# Nanobody mutations against an Escherichia coli microcompartments protein

Target, a microcompartments protein from Escherichia coli: MNSLGVIETRGLVAAIQAVDAACKAAGVTCIGYRKVGSGLVTVCFDGEISAVYTAIERGIAVASATDHQANHW

Starting nanobody, numbered sequentially along the chain: QVQLQESGGGLVQAGGSLKLSCTASGLTFSNLSMGWFRQIARKKREFVASIGVRIGTTNYLDSVKGRFIISRDDAKNTLYLQMNSLKPEDTAVYYCAARDYRSISVSYDRYDYWGQGTQVTVSS

Structure prediction before any mutation:
């Protein structure tokens, strides 16, 4: 049974780089992108749960490196 | 009850080194993706470094890359930040942060657990 993985980024550039890294790191398939408002983009990918966790780890790291002003709290 | 406790801060001269530690209690440490953030006076809290748990992916703020090293010791439930070649600009309160890696929906800047911070002061 496959699971849906989701990464949220600020901006489309970060999202594209995150999904690229996620798909290279693990056996997941990119399903698509969705703008969710306020400059946020959600990227979705599908795979076995173990692959999804690995893909998320790598994709998040790349997205963090891409975002110019990432840390808002 | 989950708690993160930082230690190792202090006063150091520019060019010096400090090693920060963060101990976690109340959670299974091997499930935690963790990171360090800092708050420089009158600025927003900024990302410093992160370390994943699945494959150990590390990431660094560009201005600290090559000077800071994030690491973890799962046997001791401890996260570390080795800070070398410190500059006055690194003066800040440093925070340990954690999230459970098993979320399938994540934002890169969202952490669920935070410590209270430790002061690092770098004199020129």
């Amino acid at each position: 049974m496959n699971s849906l993985g989701v990464i949220e980024t600020r901006g489309l550039v970060a999202a594209i780089q995150a999904v690229d890294a996620a798909c290279k790191a693990a056996g997941v398939t990119c399903i698509g992108y969705r703008k969710v408002g306020s400059g946020l983009v959600t990227v979705c990918f599908d795979g076995e749960i173990s692959a999804v966790y690995t893909a998320i780890e790598r994709g998040i790291a790349v997205a963090s490196a891409t975002d110019h002003q990432a840390n808002h709290w | 009850q989950v708690q993160l406790q930082e230690s190792g801060g202090g006063l150091v001269q520019a060019g010096g080194s400090l090693k920060l530690s963060c101990t976690a209690s109340g959670l299974t440490f091997s499930n935690l993706s963790m990171g360090w953030f800092r708050q420089i006076a009158r600025k927003k809290r900024e990302f410093v470094a992160s370390i994943g748990v699945r494959i150990g992916t590390t990431n660094y703020l560009d201005s600290v890359k090559g000077r800071f090293i994030i690491s973890r010791d799962d046997a001791k439930n401890t996260l570390y930040l080795q800070m070398n070649s410190l500059k006055p600009e690194d003066t800040a309160v440093y925070y340990c942060a954690a999230r459970d890696y098993r979320s399938i929906s994540v934002s890169y800047d969202r952490y669920d657990y935070w410590g209270q911070g430790t002061q690092v002061t770098v004199s020129s």

All structures and mutation effects here are computed predictions, not measurements.

## Round 1: p.Gly52Arg + p.Ile55Val + p.Tyr111Ile

In the binder's CDR2, Gly52 grazes target Glu57, while Ile55 packs against target Thr54, Glu57 and Arg58 and hydrogen-bonds to Glu57 through its backbone. Tyr111 in CDR3 has no lasting contact. What does changing all three do?

Result: Computed binding goes down, and the starting design stays. The variant has no reliable pose, so the responsible mutation cannot be identified.

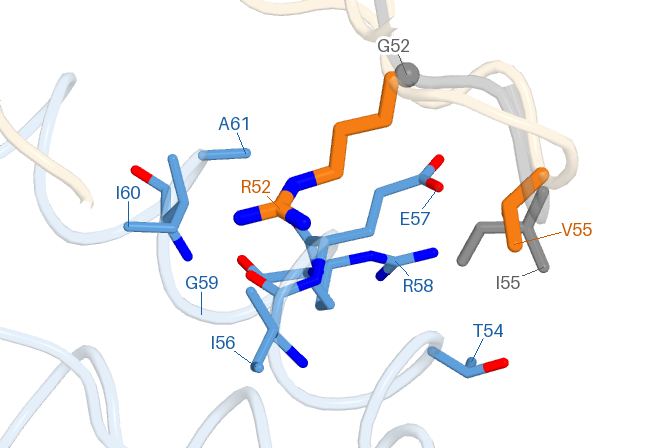
Close-up of p.Gly52Arg + p.Ile55Val by target Thr54, Glu57 and Arg58, with old side chains gray, new ones orange and target residues blue. The close-ups each come from a single predicted structure, whose polar contacts are dashed; the text follows the consensus of the predictions, so the two can differ.

## Round 2: p.Arg99Lys + p.Tyr101Phe

In CDR3, Arg99 brushes target Ile60 and Tyr101 rests on target Tyr53. How do two conservative swaps fare?

Result: The pair is predicted to impair binding and is dropped. No dependable pose emerges. Arginine's guanidinium group or tyrosine's hydroxyl may matter, but their effects are not separated.

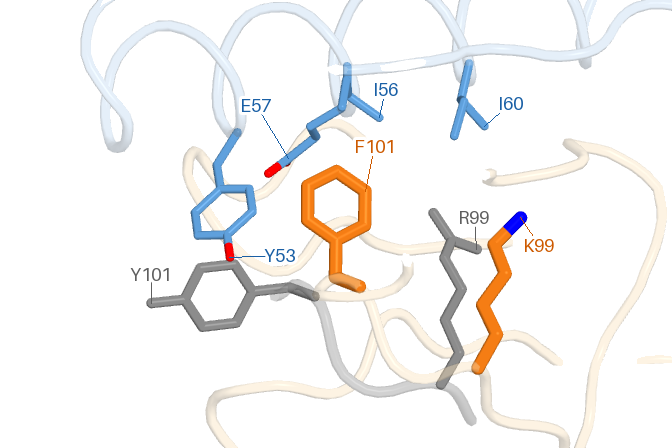
Close-up of p.Arg99Lys + p.Tyr101Phe with target Tyr53, Ile56, Glu57 and Ile60.

## Round 3: p.Asn59Ser + p.Ser105Tyr

Asn59 in CDR2 touches target Ala61 and hydrogen-bonds to its backbone. Ser105 in CDR3 only skims target Val6. What follows from shrinking one and enlarging the other?

Result: A predicted gain makes this the best design so far. Ser59 keeps the Ala61 contacts, while Tyr105 lies on target Val6 and Glu8 and hydrogen-bonds to Glu8. Covering this strand plausibly helps, though neither mutation is tested alone. Nearby, binder Tyr108 gains a hydrogen bond to target Arg10, and binder Asp109 loses its salt bridge there.

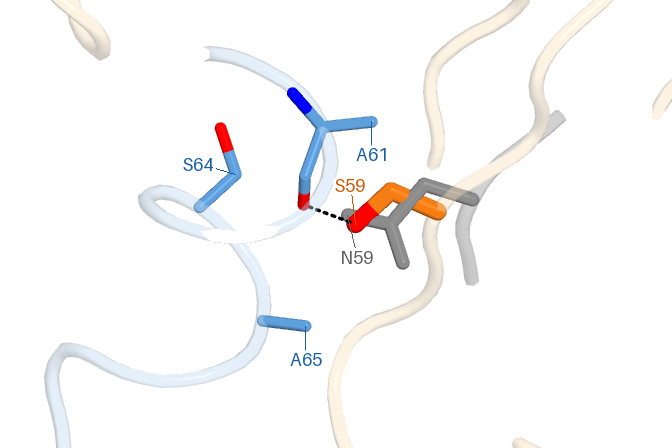
Close-up of p.Asn59Ser with target Ala61, Ser64 and Ala65.

## Round 4: p.Val53Gly + p.Ile55His + p.Arg99Met

Binder Val53 and Ile55 both make backbone hydrogen bonds to target Glu57. Ile55 also packs on target Thr54 and Glu57, and binder Arg99 grazes target Ile60. How does the complex respond?

Result: The predicted loss is large, with no reliable pose, and the round 3 design stays. A flexible glycine and a polar histidine could unsettle the loop around Glu57, although Met99 may also contribute.

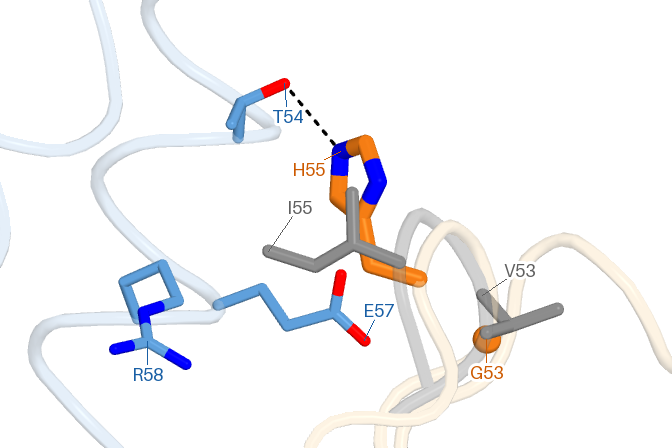
Close-up of p.Val53Gly + p.Ile55His with target Thr54, Glu57 and Arg58.

## Round 5: p.Ile55Lys

Binder Ile55 sits against Thr54 and Glu57 on a target helix. What happens with a positive side chain beside that glutamate?

Result: Lysine is predicted to destabilize the complex greatly and is not kept. The pose becomes uncertain. Isoleucine's compact, nonpolar packing probably offers more than a possible charge pair.

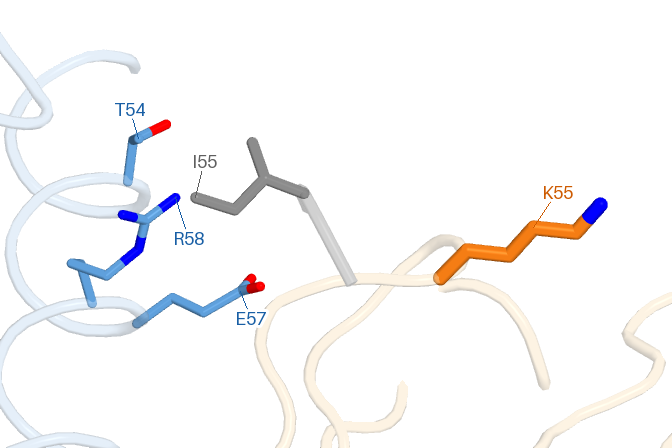
Close-up of p.Ile55Lys with target Thr54, Glu57 and Arg58.

## Round 6: p.Ile104Phe

Ile104 in CDR3 pairs its backbone with that of target Val6. What difference does an aromatic ring make?

Result: Computed binding is essentially unchanged, so Ile104 stays. Phe104 retains the backbone bond and reaches target Ser3, Ile49, Val52 and Tyr53. The added contacts do not explain the flat outcome.

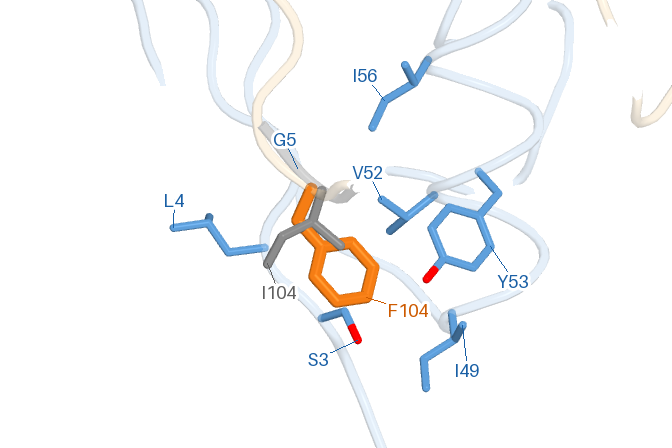
Close-up of p.Ile104Phe with target Ser3, Ile49, Val52 and Tyr53.

## Round 7: p.Arg54Leu + p.Tyr101Leu + p.Arg110Leu

Binder Arg54 hydrogen-bonds to target Ser50 and, through its backbone, to Glu57. Like binder Tyr101, it leans on target Tyr53. Binder Arg110 forms a salt bridge with target Glu8. What if all become leucine?

Result: Computed binding falls sharply, no convincing pose remains, and the set is discarded. Leucine offers no charge, aromatic ring or side-chain hydrogen bond, and any of those losses could matter.

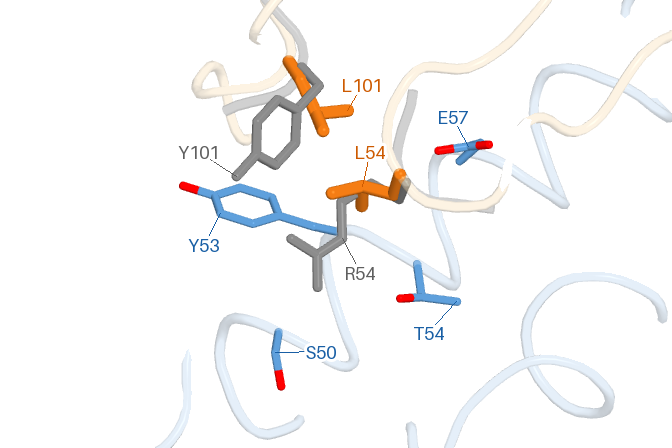
Close-up of p.Arg54Leu + p.Tyr101Leu with target Ser50, Tyr53, Thr54 and Glu57.

## Round 8: p.Tyr105Leu + p.Ser107Asp + p.Arg110Asp

These CDR3 residues all meet target Glu8: Tyr105 and Ser107 by packing and hydrogen bonds, Arg110 by a salt bridge. Tyr105 also covers target Val6. How do the replacements compare?

Result: They bring a large predicted loss and are dropped. Without a trustworthy pose the cause is uncertain, but the aspartates would probably repel Glu8, and leucine cannot replace tyrosine's hydrogen bond.

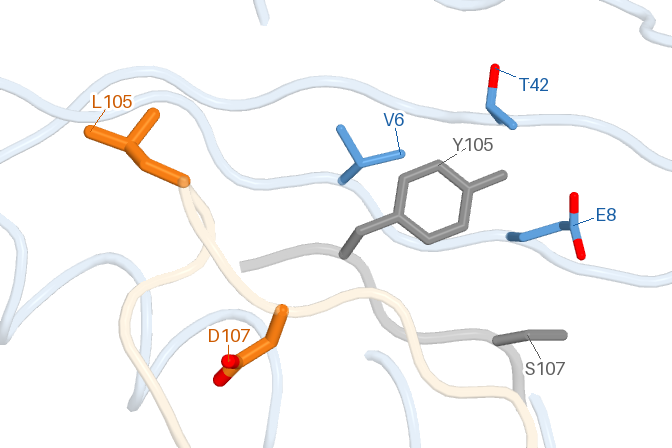
Close-up of p.Tyr105Leu + p.Ser107Asp with target Val6, Glu8 and Thr42.

## Round 9: p.Arg54Lys + p.Gly56His

In CDR2, both residues bond to target Glu57 through their backbones, and Arg54 also engages target Ser50 and Tyr53. Which way does the prediction move?

Result: The pair is predicted to impair binding, so the round 3 design stands. The backbone bonds survive, but Lys54 lacks the Ser50 and Tyr53 contacts. Arginine's flat tip may suit that surface better, or histidine may strain a turn suited to glycine.

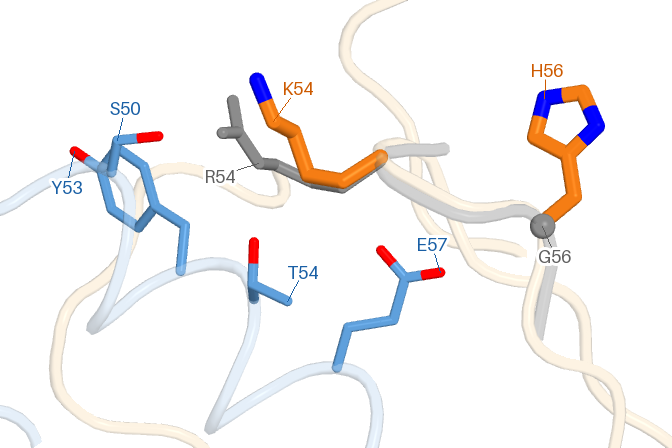
Close-up of p.Arg54Lys + p.Gly56His with target Ser50, Tyr53 and Glu57.

## Round 10: p.Tyr101Val

Binder Tyr101 packs against target Tyr53. What does a small, branched side chain do here?

Result: Computed binding goes down, and Tyr101 is retained. Val101 hardly reaches Tyr53, binder Arg102 loses its packing there, and binder Arg54 loses its bond to target Ser50. Valine seems too short to support this cluster.

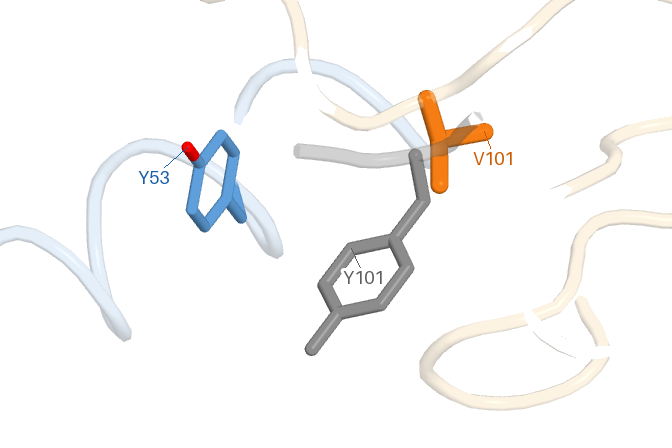
Close-up of p.Tyr101Val with target Tyr53.

## Round 11: p.Ile104Leu

Binder Ile104 still makes its backbone bond with target Val6. What comes of moving its side-chain branch one carbon outward?

Result: Leucine is predicted to improve binding and joins the best design so far. It keeps the backbone bond and adds packing on target Tyr53. Since phenylalanine also reaches Tyr53 without a predicted gain, shape probably matters more than contact alone.

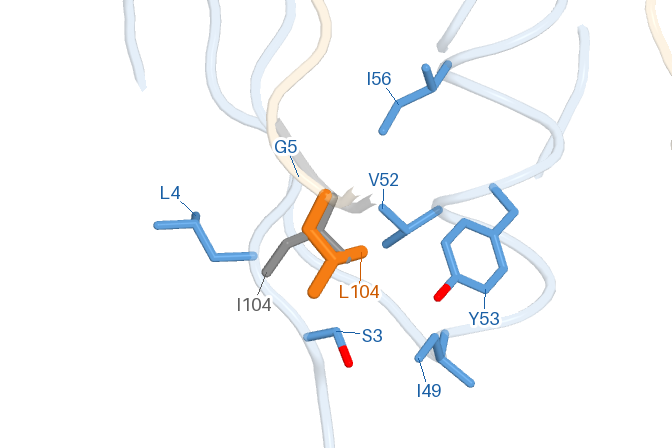
Close-up of p.Ile104Leu with target Leu4, Val52, Tyr53 and Ile56.

## Round 12: p.Asp109Thr

Asp109 in CDR3 now only grazes target Arg10. What is the effect of removing its charge?

Result: There is a predicted loss, and the round 11 design stays. Thr109 is just as peripheral, while binder Tyr108 trades its backbone bond with target Glu8 for a bond to the Arg10 backbone. Disturbed strand pairing or weaker attraction to Arg10 may be responsible.

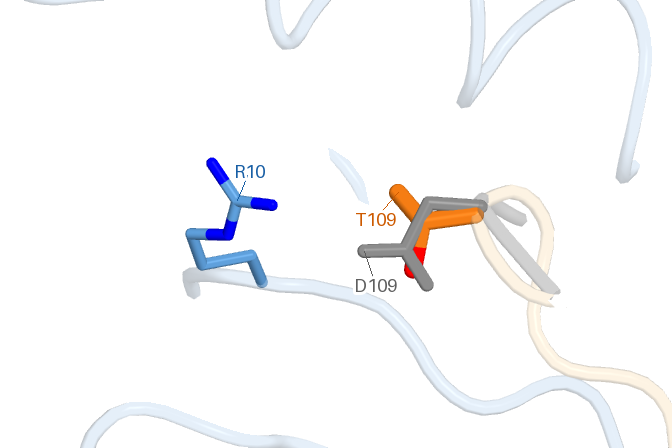
Close-up of p.Asp109Thr with target Arg10.

## Round 13: p.Arg102Ser + p.Tyr108Ala + p.Asp109Thr

In CDR3, Arg102 packs on target Tyr53 and Asp109 brushes target Arg10. Tyr108 pairs with the target's Glu8 backbone, touches Thr9, Arg10, Ala63 and Ser64, and hydrogen-bonds to Arg10 and Ser64. How does this combination fare?

Result: It is predicted to stabilize the complex greatly and becomes the best design so far. Ser102 scarcely meets Tyr53, Ala108 keeps the Glu8 pairing and packs on Ala63 and Ser64, and Thr109 settles against Arg10. In the binder's framework, Phe37 and Arg45 now reach target Trp73, and Lys44 reaches target Asn71, although binder Arg54 and Ser59 each lose a hydrogen bond.

Less bulk may let the binder seat differently. Thr109 alone gave a predicted loss, so the gain appears to need one or both of the other mutations.

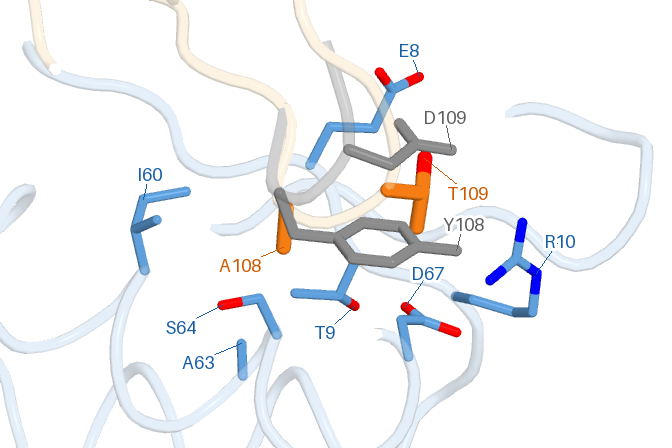
Close-up of p.Tyr108Ala + p.Asp109Thr with target Glu8, Arg10, Ala63 and Ser64.

## Round 14: p.Ile55Trp + p.Val106Trp

Binder Ile55 packs on target Glu57 and Arg58, with a backbone bond to Glu57. Val106 in CDR3 pairs with the target's Val6 and Glu8 backbone and packs on Ile56 and Ile60. What do two tryptophans do?

Result: Computed binding drops steeply, and the round 13 design stays. Trp106 keeps valine's partners, and Trp55 exchanges Arg58 for target Tyr53 and Thr54. Binder Val53 loses its Glu57 bond, and binder Phe37 and Lys44 leave target Trp73 and Asn71, suggesting that the bulk shifts the binder.

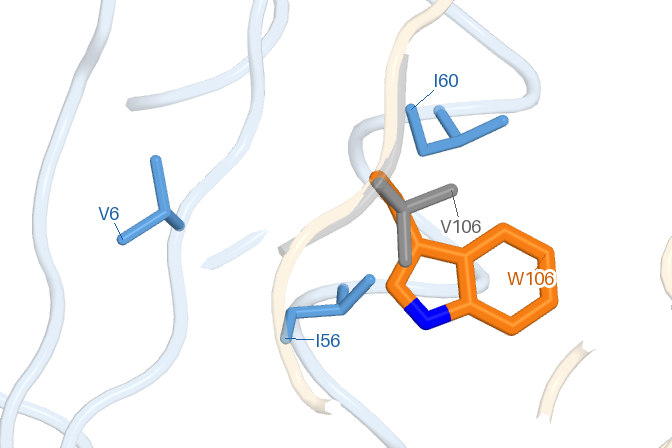
Close-up of p.Val106Trp with target Val6, Ile56 and Ile60.

## Round 15: p.Ile55Arg

Binder Ile55 lies against target Glu57 and Arg58, which carry opposite charges. How does arginine fare there?

Result: It is predicted to destabilize the complex and is not kept. Arg55 has no stable target contact, and binder residues 53 to 56 all lose their backbone bonds to Glu57. As with lysine, a long, positive side chain seems unable to hold the loop in place, perhaps partly through repulsion from Arg58.

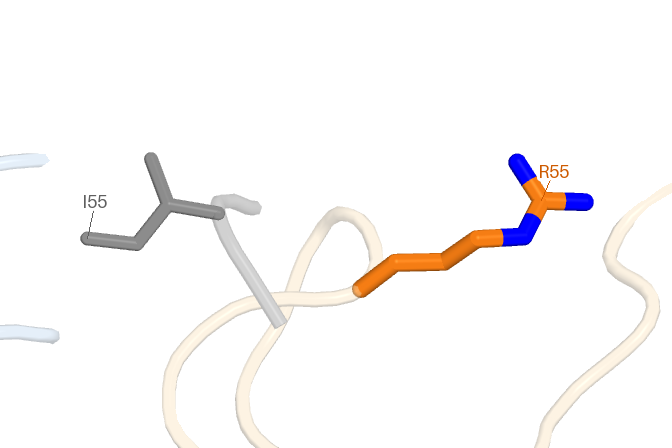
Close-up of p.Ile55Arg, with the old binder laid onto the new pose and no target residue drawn.

## Round 16: p.Tyr101Phe + p.Tyr105Thr + p.Ala108Tyr

Binder Tyr101 packs on target Tyr53, Ile56 and Glu57. Binder Tyr105 covers target Val6, Glu8 and Thr42 and hydrogen-bonds to Glu8. Binder Ala108 pairs with Glu8 and touches target Ala63 and Ser64. What is the net effect?

Result: A large predicted loss leaves the best design so far unchanged. Phe101 keeps its partners, and Tyr108 gains many, including hydrogen bonds to target Arg10 and Asp67, but Thr105 retains only Val6. Uncovering Glu8, crowding position 108 or losing the Tyr101 hydroxyl could each contribute.

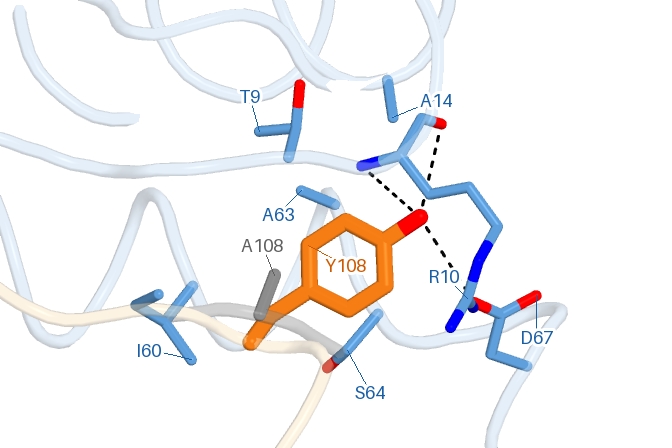
Close-up of p.Ala108Tyr with target Arg10, Ala63, Ser64 and Asp67.

## Round 17: p.Val106Phe

Binder Val106 pairs with the target strand at Val6 and Glu8 and packs on Ile56 and Ile60 in the helix. What does phenylalanine do at this junction?

Result: Computed binding goes down markedly, so valine stays. Phe106 keeps those contacts and adds target Tyr53, but binder Tyr101 loses target Ile56, binder Val53 stops packing on target Glu57, and binder Phe37 leaves target Trp73. The ring probably displaces its neighbors, which would also fit the tryptophan variant.

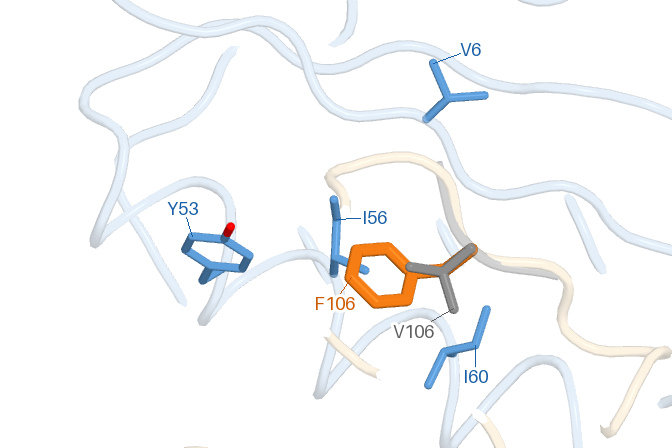
Close-up of p.Val106Phe with target Val6, Tyr53, Ile56 and Ile60.

## The overall best design

The round 13 design is the best, carrying p.Asn59Ser + p.Arg102Ser + p.Ile104Leu + p.Ser105Tyr + p.Tyr108Ala + p.Asp109Thr. Its interface is modelled with confidence, and it shows a large predicted gain over the start.

Final sequence: QVQLQESGGGLVQAGGSLKLSCTASGLTFSNLSMGWFRQIARKKREFVASIGVRIGTTSYLDSVKGRFIISRDDAKNTLYLQMNSLKPEDTAVYYCAARDYSSLYVSATRYDYWGQGTQVTVSS

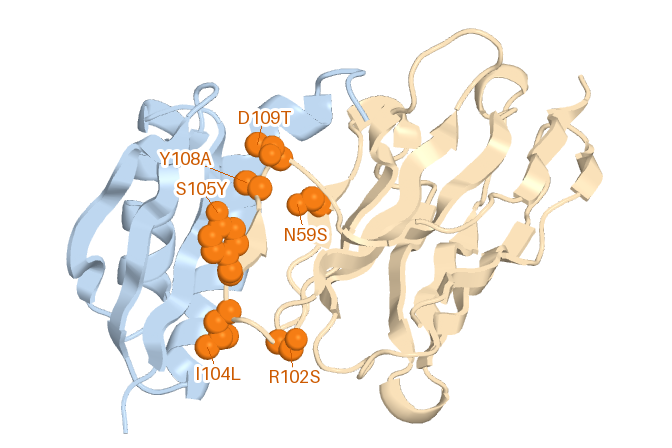
The whole final complex, with the target pale blue, the binder pale orange and side chains that differ from the start as orange spheres.

## What this target wants from a binder

The predictions favor a CDR3 that pairs with the target strand at Val6 and Glu8 through the backbones of binder residues 104, 106 and 108. They prefer leucine at 104, against target Leu4, Val52, Tyr53 and Ile56, and compact valine at 106, against Ile56 and Ile60. Binder Tyr105 and Arg110 complement target Glu8. Small Ala108 and neutral Thr109 are favored only as a set with Ser102.

On the target helix, the predictions favor a CDR2 whose residues 53 to 57 surround Glu57 with backbone hydrogen bonds. Nonpolar Ile55 appears to hold that loop, while binder Arg54 and Tyr101 pack on target Tyr53. Binder Phe37, Arg45 and Tyr111 meet target Trp73, though their contribution is not isolated.

The predictions disfavor positive charge at binder position 55, aromatic bulk at 106, shortening Tyr101 to valine and, less certainly, acidic residues near target Glu8. Throughout, they favor side chains that fit the existing pose over those that merely touch more of the target.